# Designing a minibinder for mannose-1-phosphate guanylyltransferase 1

A phenylalanine lay exposed on a beta sheet of bacterial mannose-1-phosphate guanylyltransferase 1, its ring surrounded by side chains from a 69-residue helical minibinder. All structures and outcomes here were computed, so the verdicts describe predicted interface quality and have no experimental support.

Target sequence: MESSQNGIYLEVGKRPWGEYYVLQDEEYFKLKKIVVNPGQRLSYQYHFKRQEFWTVVKGNAVVTLEGEEHLLGYGESIFIPREAKHRIENRSSETLEFVEVQTGSYFGEDDIVRIEDDYQRD

Starting binder sequence: QRYDAKELGLTEEDLEFLDGIARRSLSAAIVEFFRVGSEEALRDLAEALRAYGITQQMLNDVAEEKARQ

Structure prediction before any mutation:
Amino acid sequence: MESSQNGIYLEVGKRPWGEYYVLQDEEYFKLKKIVVNPGQRLSYQYHFKRQEFWTVVKGNAVVTLEGEEHLLGYGESIFIPREAKHRIENRSSETLEFVEVQTGSYFGEDDIVRIEDDYQRD
Amino acid sequence: QRYDAKELGLTEEDLEFLDGIARRSLSAAIVEFFRVGSEEALRDLAEALRAYGITQQMLNDVAEEKARQ
Repeated sequence: MESSQNGIYLEVGKRPWGEYYVLQDEEYFKLKKIVVNPGQRLSYQYHFKRQEFWTVVKGNAVVTLEGEEHLLGYGESIFIPREAKHRIENRSSETLEFVEVQTGSYFGEDDIVRIEDDYQRD
Repeated sequence: QRYDAKELGLTEEDLEFLDGIARRSLSAAIVEFFRVGSEEALRDLAEALRAYGITQQMLNDVAEEKARQ
């Protein structure tokens, strides 16, 4: 990851809850930084073909994994197995940033099944 | 390149042990890279990502092989 080669961000996206930055997209993994605005949360969802490993690098997260809440602070992590229902939420007044490492056979967004979505996206 | 756990002499129990180590190493490398951003931190993150990814690939392959048997 070198800033001088524009390789640090392969993709930047905006979402109603914040934004994401794709840093690497490789055969074995996809690496993203995800920014969640104060008071916002992602959809409650699962996916079939990938696992995810989440590490908090700023702020505090509330992660719902299969219906149970886990509180994560700076440097703390959680593993999201394939097909596990999960959501991350920023219940604070500060920005939440976490790093998501995806592994598995397929990383496309059409593998996502959304159960609950604050923004009615499909 | 894919890696084969049997060829490397690794049992499923070995892979789960390595996975635990790889997860801890990966989270630490992520935090350090975003804290300091040095070339050393970047190299450590790249190594941790590769180790974690390979371990997950082998675990997934073992799980799929068991499902076929």

That phenylalanine was the target's F53, contacted by binder residues R23, L26 and S27 on helix 1 and Y52 on helix 2. The binder's I30, F34 and L49 covered neighboring parts of the sheet, while its N-terminal loop met the target loop carrying E27 and Y28. Each variant was built on, and compared with, the best design so far, called the reference.

## E47R

E47R was a predicted upgrade to binding. This helix 2 position made no lasting contact with the target as either glutamate or arginine, and the binder's V31 lost its contact with target G75. The charge reversal may have improved long-range electrostatics or helix stability, but the contacts offered no explanation. The variant became the reference.

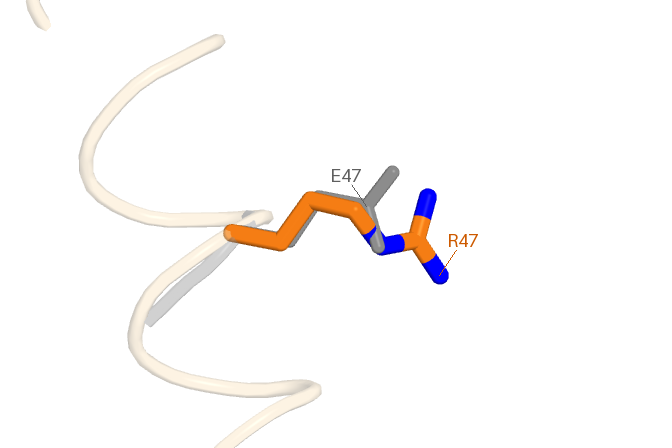
E47R, with no target residue near enough to draw; close-ups show old side chains in gray, new ones in orange and target residues in blue. In every panel, a dashed line is a polar contact in that particular model; the discussion ignores those that don't recur across predictions.

## R2I/F34L/E64V

For R2I/F34L/E64V, the computed verdict was strongly destabilizing. The binder's F34 had spanned target K33, V57 and V99, whereas the smaller leucine reached only V57. The binder's first three residues also let go of target E27 and Y28. V64 lost a marginal contact with target R82, although binder N60 gained a hydrogen bond there. Either the thinner packing or the released loop could have been responsible.

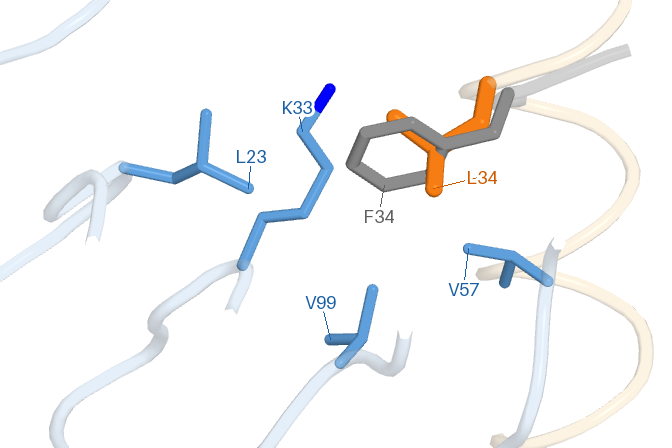
F34L beside target L23, K33, V57 and V99.

## R23Y/N60T/E64Q

When R23Y/N60T/E64Q was modeled, the complex was severely destabilized, and the binder could not be placed reliably. In the reference, binder R23 lay against target F53 and F79, N60 hydrogen-bonded to target Q51, and E64 grazed target R82. A rigid tyrosine or a shorter threonine might have disrupted these contacts, but the changes could not be judged separately.

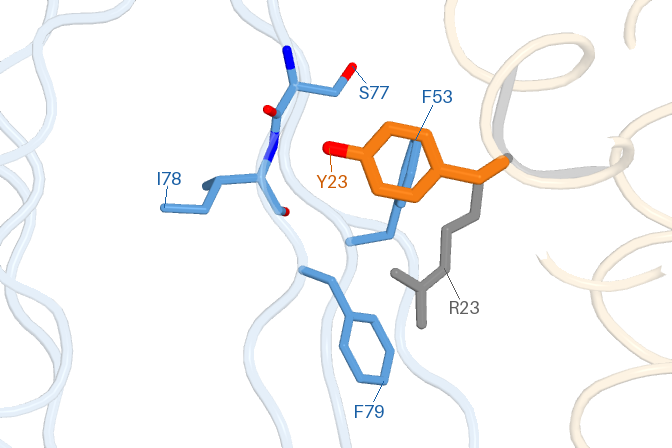
R23Y beside target F53, S77, I78 and F79.

## R23Q/R35K/Y52F

R23Q/R35K/Y52F amounted to a large downgrade in predicted binding. The binder's Q23 still met target F53 and F79, and K35, like the arginine before it, only brushed target Y74. Binder F52 kept the tyrosine's contacts with target F53, V101 and T103 and added F79. Elsewhere, binder R2 and Q57 left target Y28. With so much packing preserved, the missing charge at 23 or hydroxyl at 52 was a possible cause.

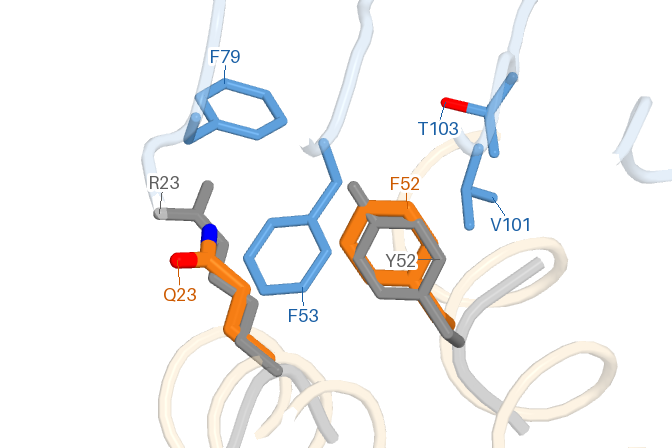
Y52F and R23Q beside target F53, F79, V101 and T103.

## R35Y

The predicted verdict on R35Y was a steep loss of binding. Tyrosine on helix 1 came no more firmly against target Y74 than arginine had, so no aromatic pairing offset the lost charge. Binder R2 and Q57 also lost target Y28, and binder Q56 lost target F79, suggesting a small shift in how the binder sat.

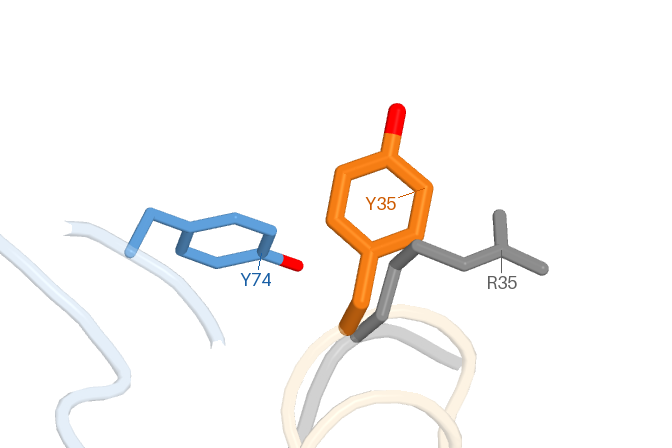
R35Y beside target Y74.

## R35W

Modeling R35W left the complex much less stable. Tryptophan did settle against target Y74, and new contacts joined binder V31 to target G75 and binder Q56 to target Q51. However, binder Y3 and I54 came away from target Y28. Both aromatic replacements had now fared badly, suggesting that this edge position suited a flexible, positive side chain better than a ring.

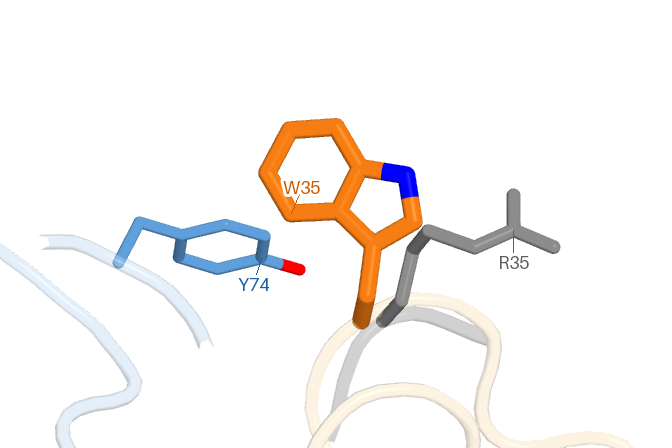
R35W beside target Y74.

## I30T

I30T proved a neutral change for predicted binding. Threonine retained the binder isoleucine's contacts with target T55 and V99, perhaps because both side chains are beta-branched and the patch is partly polar. Binder S27 gained a hydrogen bond to target S77, and binder V31 regained target G75. With no clear benefit, the reference kept I30.

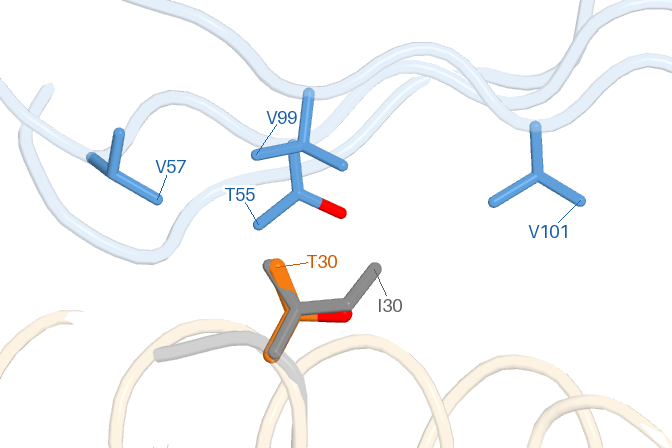
I30T beside target T55, V57, V99 and V101.

## Q1D/L49Q/I54V

Q1D/L49Q/I54V was judged strongly destabilizing in the prediction. The binder's L49 had rested on target F29, L31 and V101; glutamine lost V101 and brought an amide onto a hydrophobic surface. The shorter V54 no longer reached target Y28, and the binder's N-terminal loop, now beginning with aspartate near target E27, detached. Several neighboring contacts thus weakened together, leaving the blame unassigned.

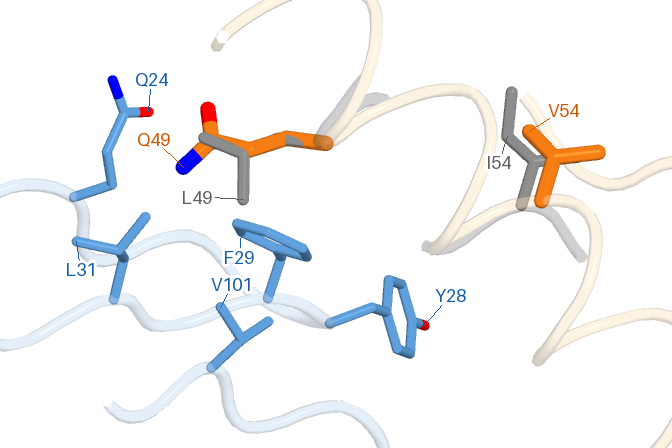
L49Q and I54V beside target Q24, Y28, F29, L31 and V101.

## R23L

With R23L modeled, the complex was greatly destabilized and had no dependable binding geometry. This single change isolated the binder's R23, which had lain across target F53 and F79. Arginine offers aromatic rings both a long aliphatic stem and a flat, charged tip, and leucine's hydrophobicity apparently could not substitute.

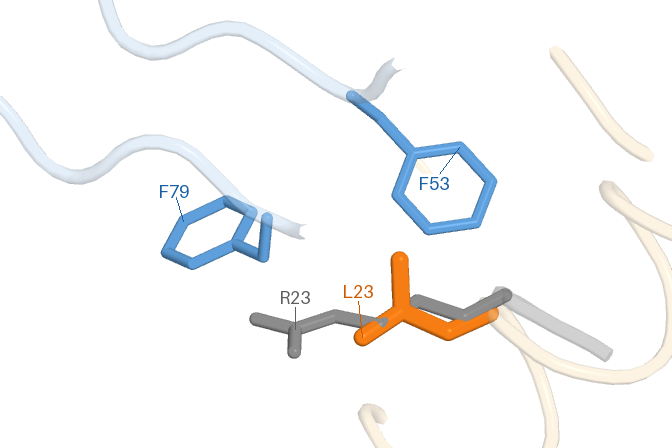
R23L beside target F53 and F79.

## F34L/L49M/I54W

F34L/L49M/I54W came out as a major predicted downgrade, with no trustworthy placement of the binder. It shrank the side chain over target V57 and V99, put a more flexible one over target F29 and L31, and added bulk beside target Y28. All three remained hydrophobic, so shape probably mattered, though no single change could be blamed.

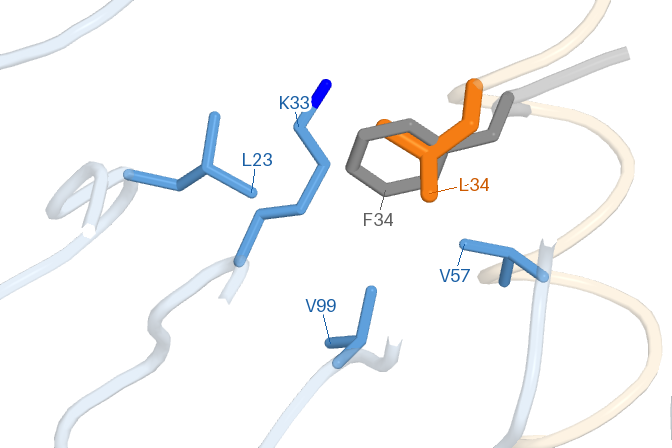
F34L beside target L23, K33, V57 and V99.

## S27N/G53I/Q57Y

For S27N/G53I/Q57Y, the computed verdict was roughly neutral. The binder's N27 kept serine's contact with target F53, touched target S77, and hydrogen-bonded to target T55 and the backbone of G75. Isoleucine at binder position 53 reached target F29, where glycine had only skimmed Y28 and T103. Meanwhile, binder Y57 lost target Y28, and the N-terminal backbone hydrogen bonds disappeared. Gains and losses may have canceled, and the reference stood.

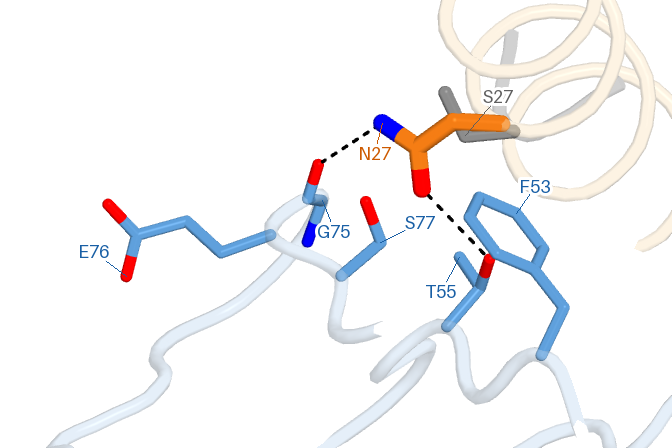
S27N beside target F53, T55, G75, E76 and S77.

## Q1Y/R23I/I30Q

When Q1Y/R23I/I30Q was modeled, stability fell sharply and the binder's position became uncertain. Isoleucine removed the binder arginine from target F53 and F79, which might have sufficed given the result with leucine. Glutamine was also longer and more polar than the binder residue it replaced over target T55 and V99. The effect of tyrosine at the N-terminus was unresolved.

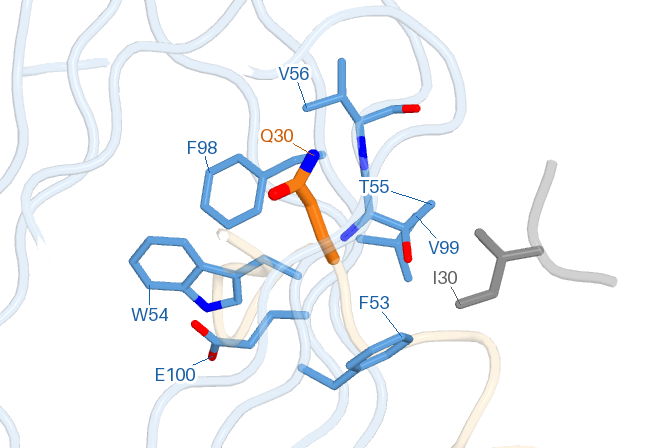
I30Q, with the variant laid onto the earlier design's pose, near target F53, T55 and V99.

## R23V

R23V was another large downgrade in predicted binding. The short binder valine touched target F53 but no longer reached F79. Binder Q56 lost target F79 too, and binder Q57 left target Y28. A new hydrogen bond from binder S27 to target S77 evidently did not compensate for the uncovered ring.

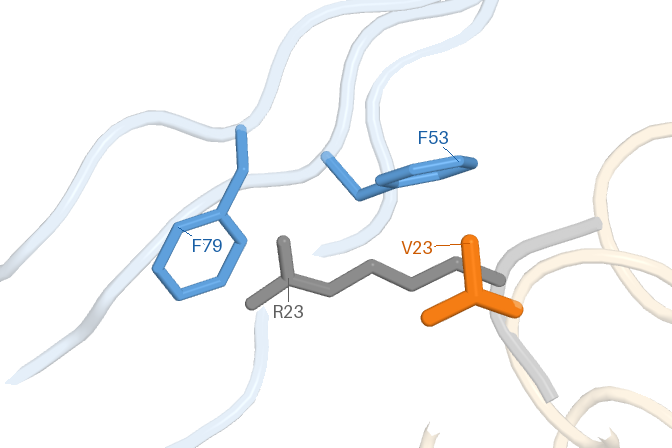
R23V beside target F53 and F79.

## N60D

The predicted verdict on N60D was destabilizing. On helix 2, aspartate exchanged asparagine's hydrogen bond to target Q51 for a salt bridge with target R82. Binder Q56 took up the bond to Q51 but lost target F79, while binder Y3 lost target Y28. The ion pair apparently did not repay these rearrangements and the cost of pulling a charge away from water.

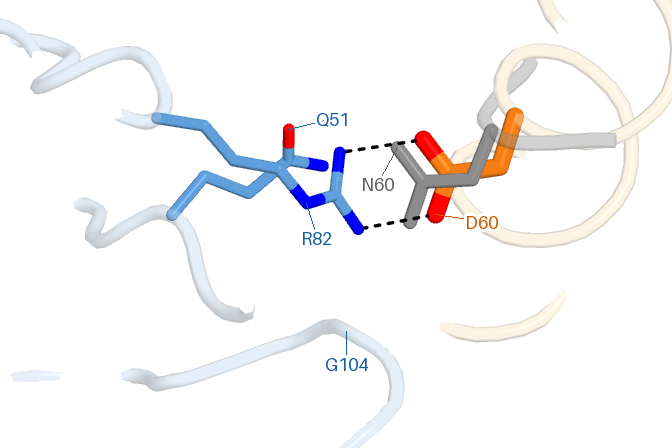
N60D beside target Q51, R82 and G104.

## R23M

Modeling R23M destabilized the complex substantially. Methionine preserved the binder's contacts with target F53 and F79, and binder S27 gained a hydrogen bond to target S77, so the contacts did not account for the loss. Every replacement tried at 23 lacked arginine's guanidinium group. Its charge, perhaps through cation–pi attraction to the rings, therefore seemed to matter beyond simple reach.

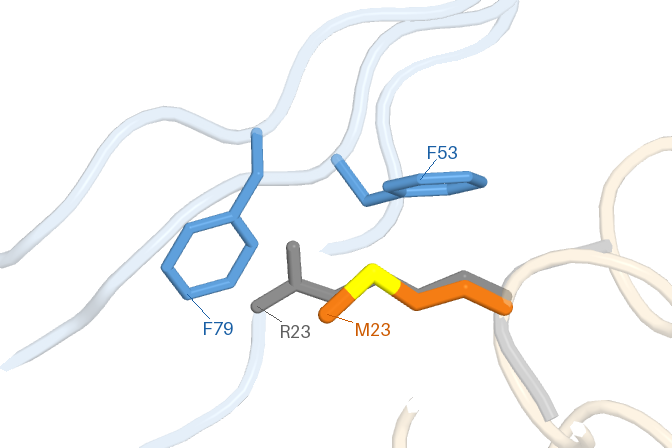
R23M beside target F53 and F79.

## F34R

F34R brought a severe predicted downgrade, and no convincing arrangement of the complex emerged. The binder's phenylalanine had covered target V57, V99 and the side chain of K33. Arginine would put a positive charge on those valines and beside a lysine, a plausible mismatch on both grounds.

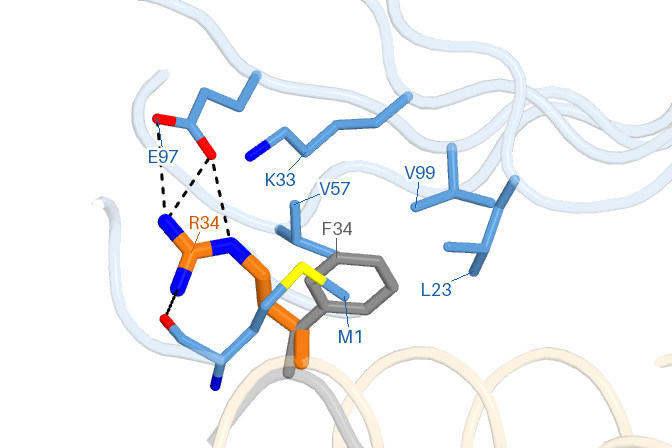
F34R beside target L23, K33, V57, E97 and V99.

## L49F

For L49F, the computed verdict was strongly destabilizing. The binder's phenylalanine kept leucine's contacts with target F29 and V101 but lost L31. Binder F33 picked up target I8, while the N-terminal hydrogen bonds to target E27 and Y28 vanished. The larger, flat ring probably fitted this patch poorly and displaced its surroundings.

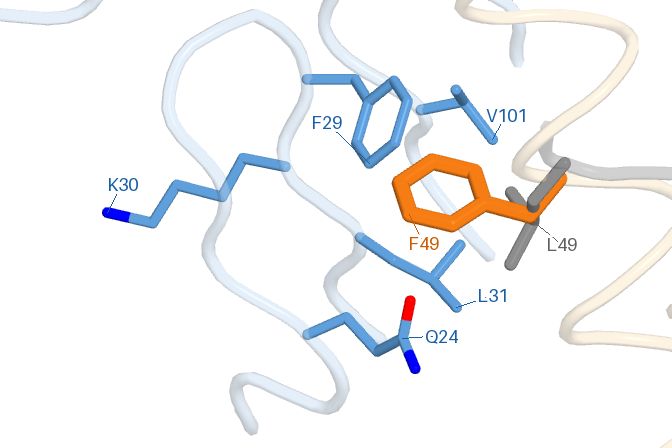
L49F beside target Q24, F29, K30, L31 and V101.

## E64D

When E64D was modeled, the complex was stabilized. The binder's glutamate had only grazed target R82, whereas aspartate formed a salt bridge with it, and binder N60 came to rest against R82 as well. The shorter side chain may have held its carboxylate in a better position. Unlike N60D, this change made the ion pair while sparing the asparagine bonded to target Q51. It joined E47R in the reference.

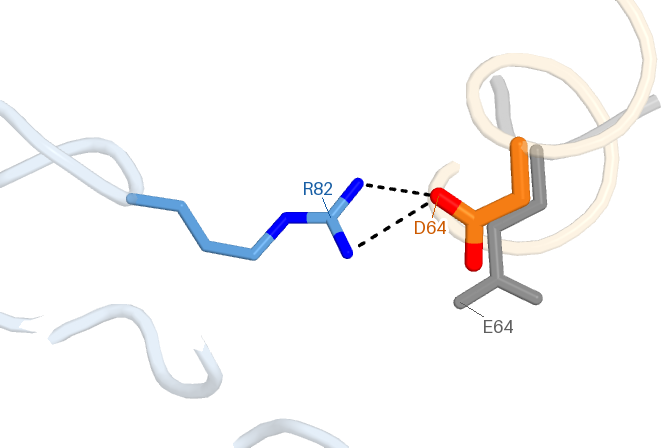
E64D beside target R82.

## R35K/A46N/T55I

R35K/A46N/T55I was an upgrade to predicted binding and was carried forward. On helix 2, N46 hydrogen-bonded to target Q24, where alanine had made no stable contact. Binder K35 kept a positive charge loosely beside target Y74, and binder position 55 stayed clear of the target. Binder S27 gained hydrogen bonds to target S77 and the G75 backbone, and binder V31 regained G75, although Q56 and Q57 lost target F79 and Y28, respectively. The new bond to Q24 was a plausible contributor, but no variant isolated it.

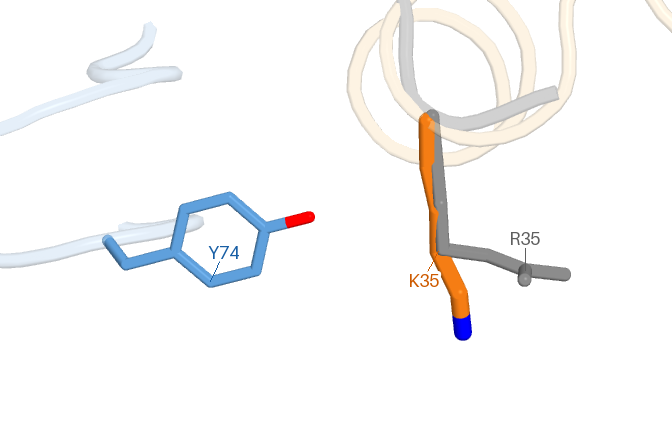
R35K beside target Y74.

## The resulting design

The best design overall carried R35K/A46N/E47R/T55I/E64D. Its interface was confidently modeled, and its predicted binding was far better than that of the starting design.

Final binder sequence: QRYDAKELGLTEEDLEFLDGIARRSLSAAIVEFFKVGSEEALRDLNRALRAYGIIQQMLNDVADEKARQ

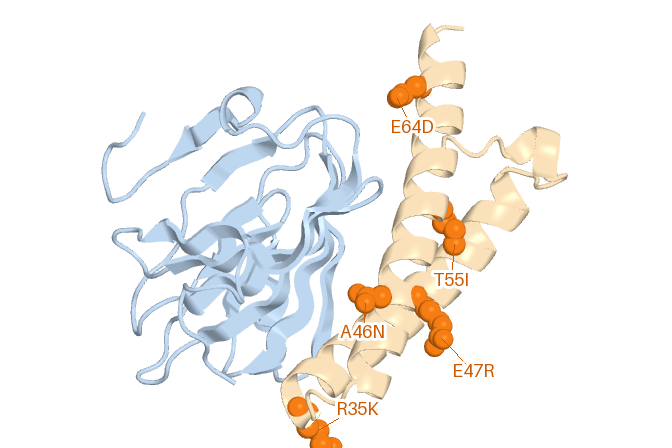
The final complex, with the target in pale blue, the binder in pale orange and the side chains that differ from the start as orange spheres.

## What this target wants from a binder

The predictions favored a closely fitted cover for the target's sheet. The clearest preference was for arginine at binder position 23, across target F53 and F79. They also favored phenylalanine at 34, over target L23, K33, V57 and V99, and leucine at 49, over target F29, L31 and V101. Binder L26 and Y52 completed the packing around target F53, though neither was tested alone. Position 30 accepted either isoleucine or threonine.

Around that core, the favored design used short polar side chains: binder S27 toward target G75 and S77, N46 toward Q24, N60 toward Q51 and D64 toward R82. It kept binder Y3 and I54 against target Y28, a positive residue at 35, and arginine at 47, whose benefit remained unexplained.

The models argued against uncharged replacements at binder position 23, arginine at 34, aromatic rings at 35 or 49, and aspartate at 60. An added contact or salt bridge was not enough by itself, and the predictions favored keeping the central packing intact while refining the polar rim.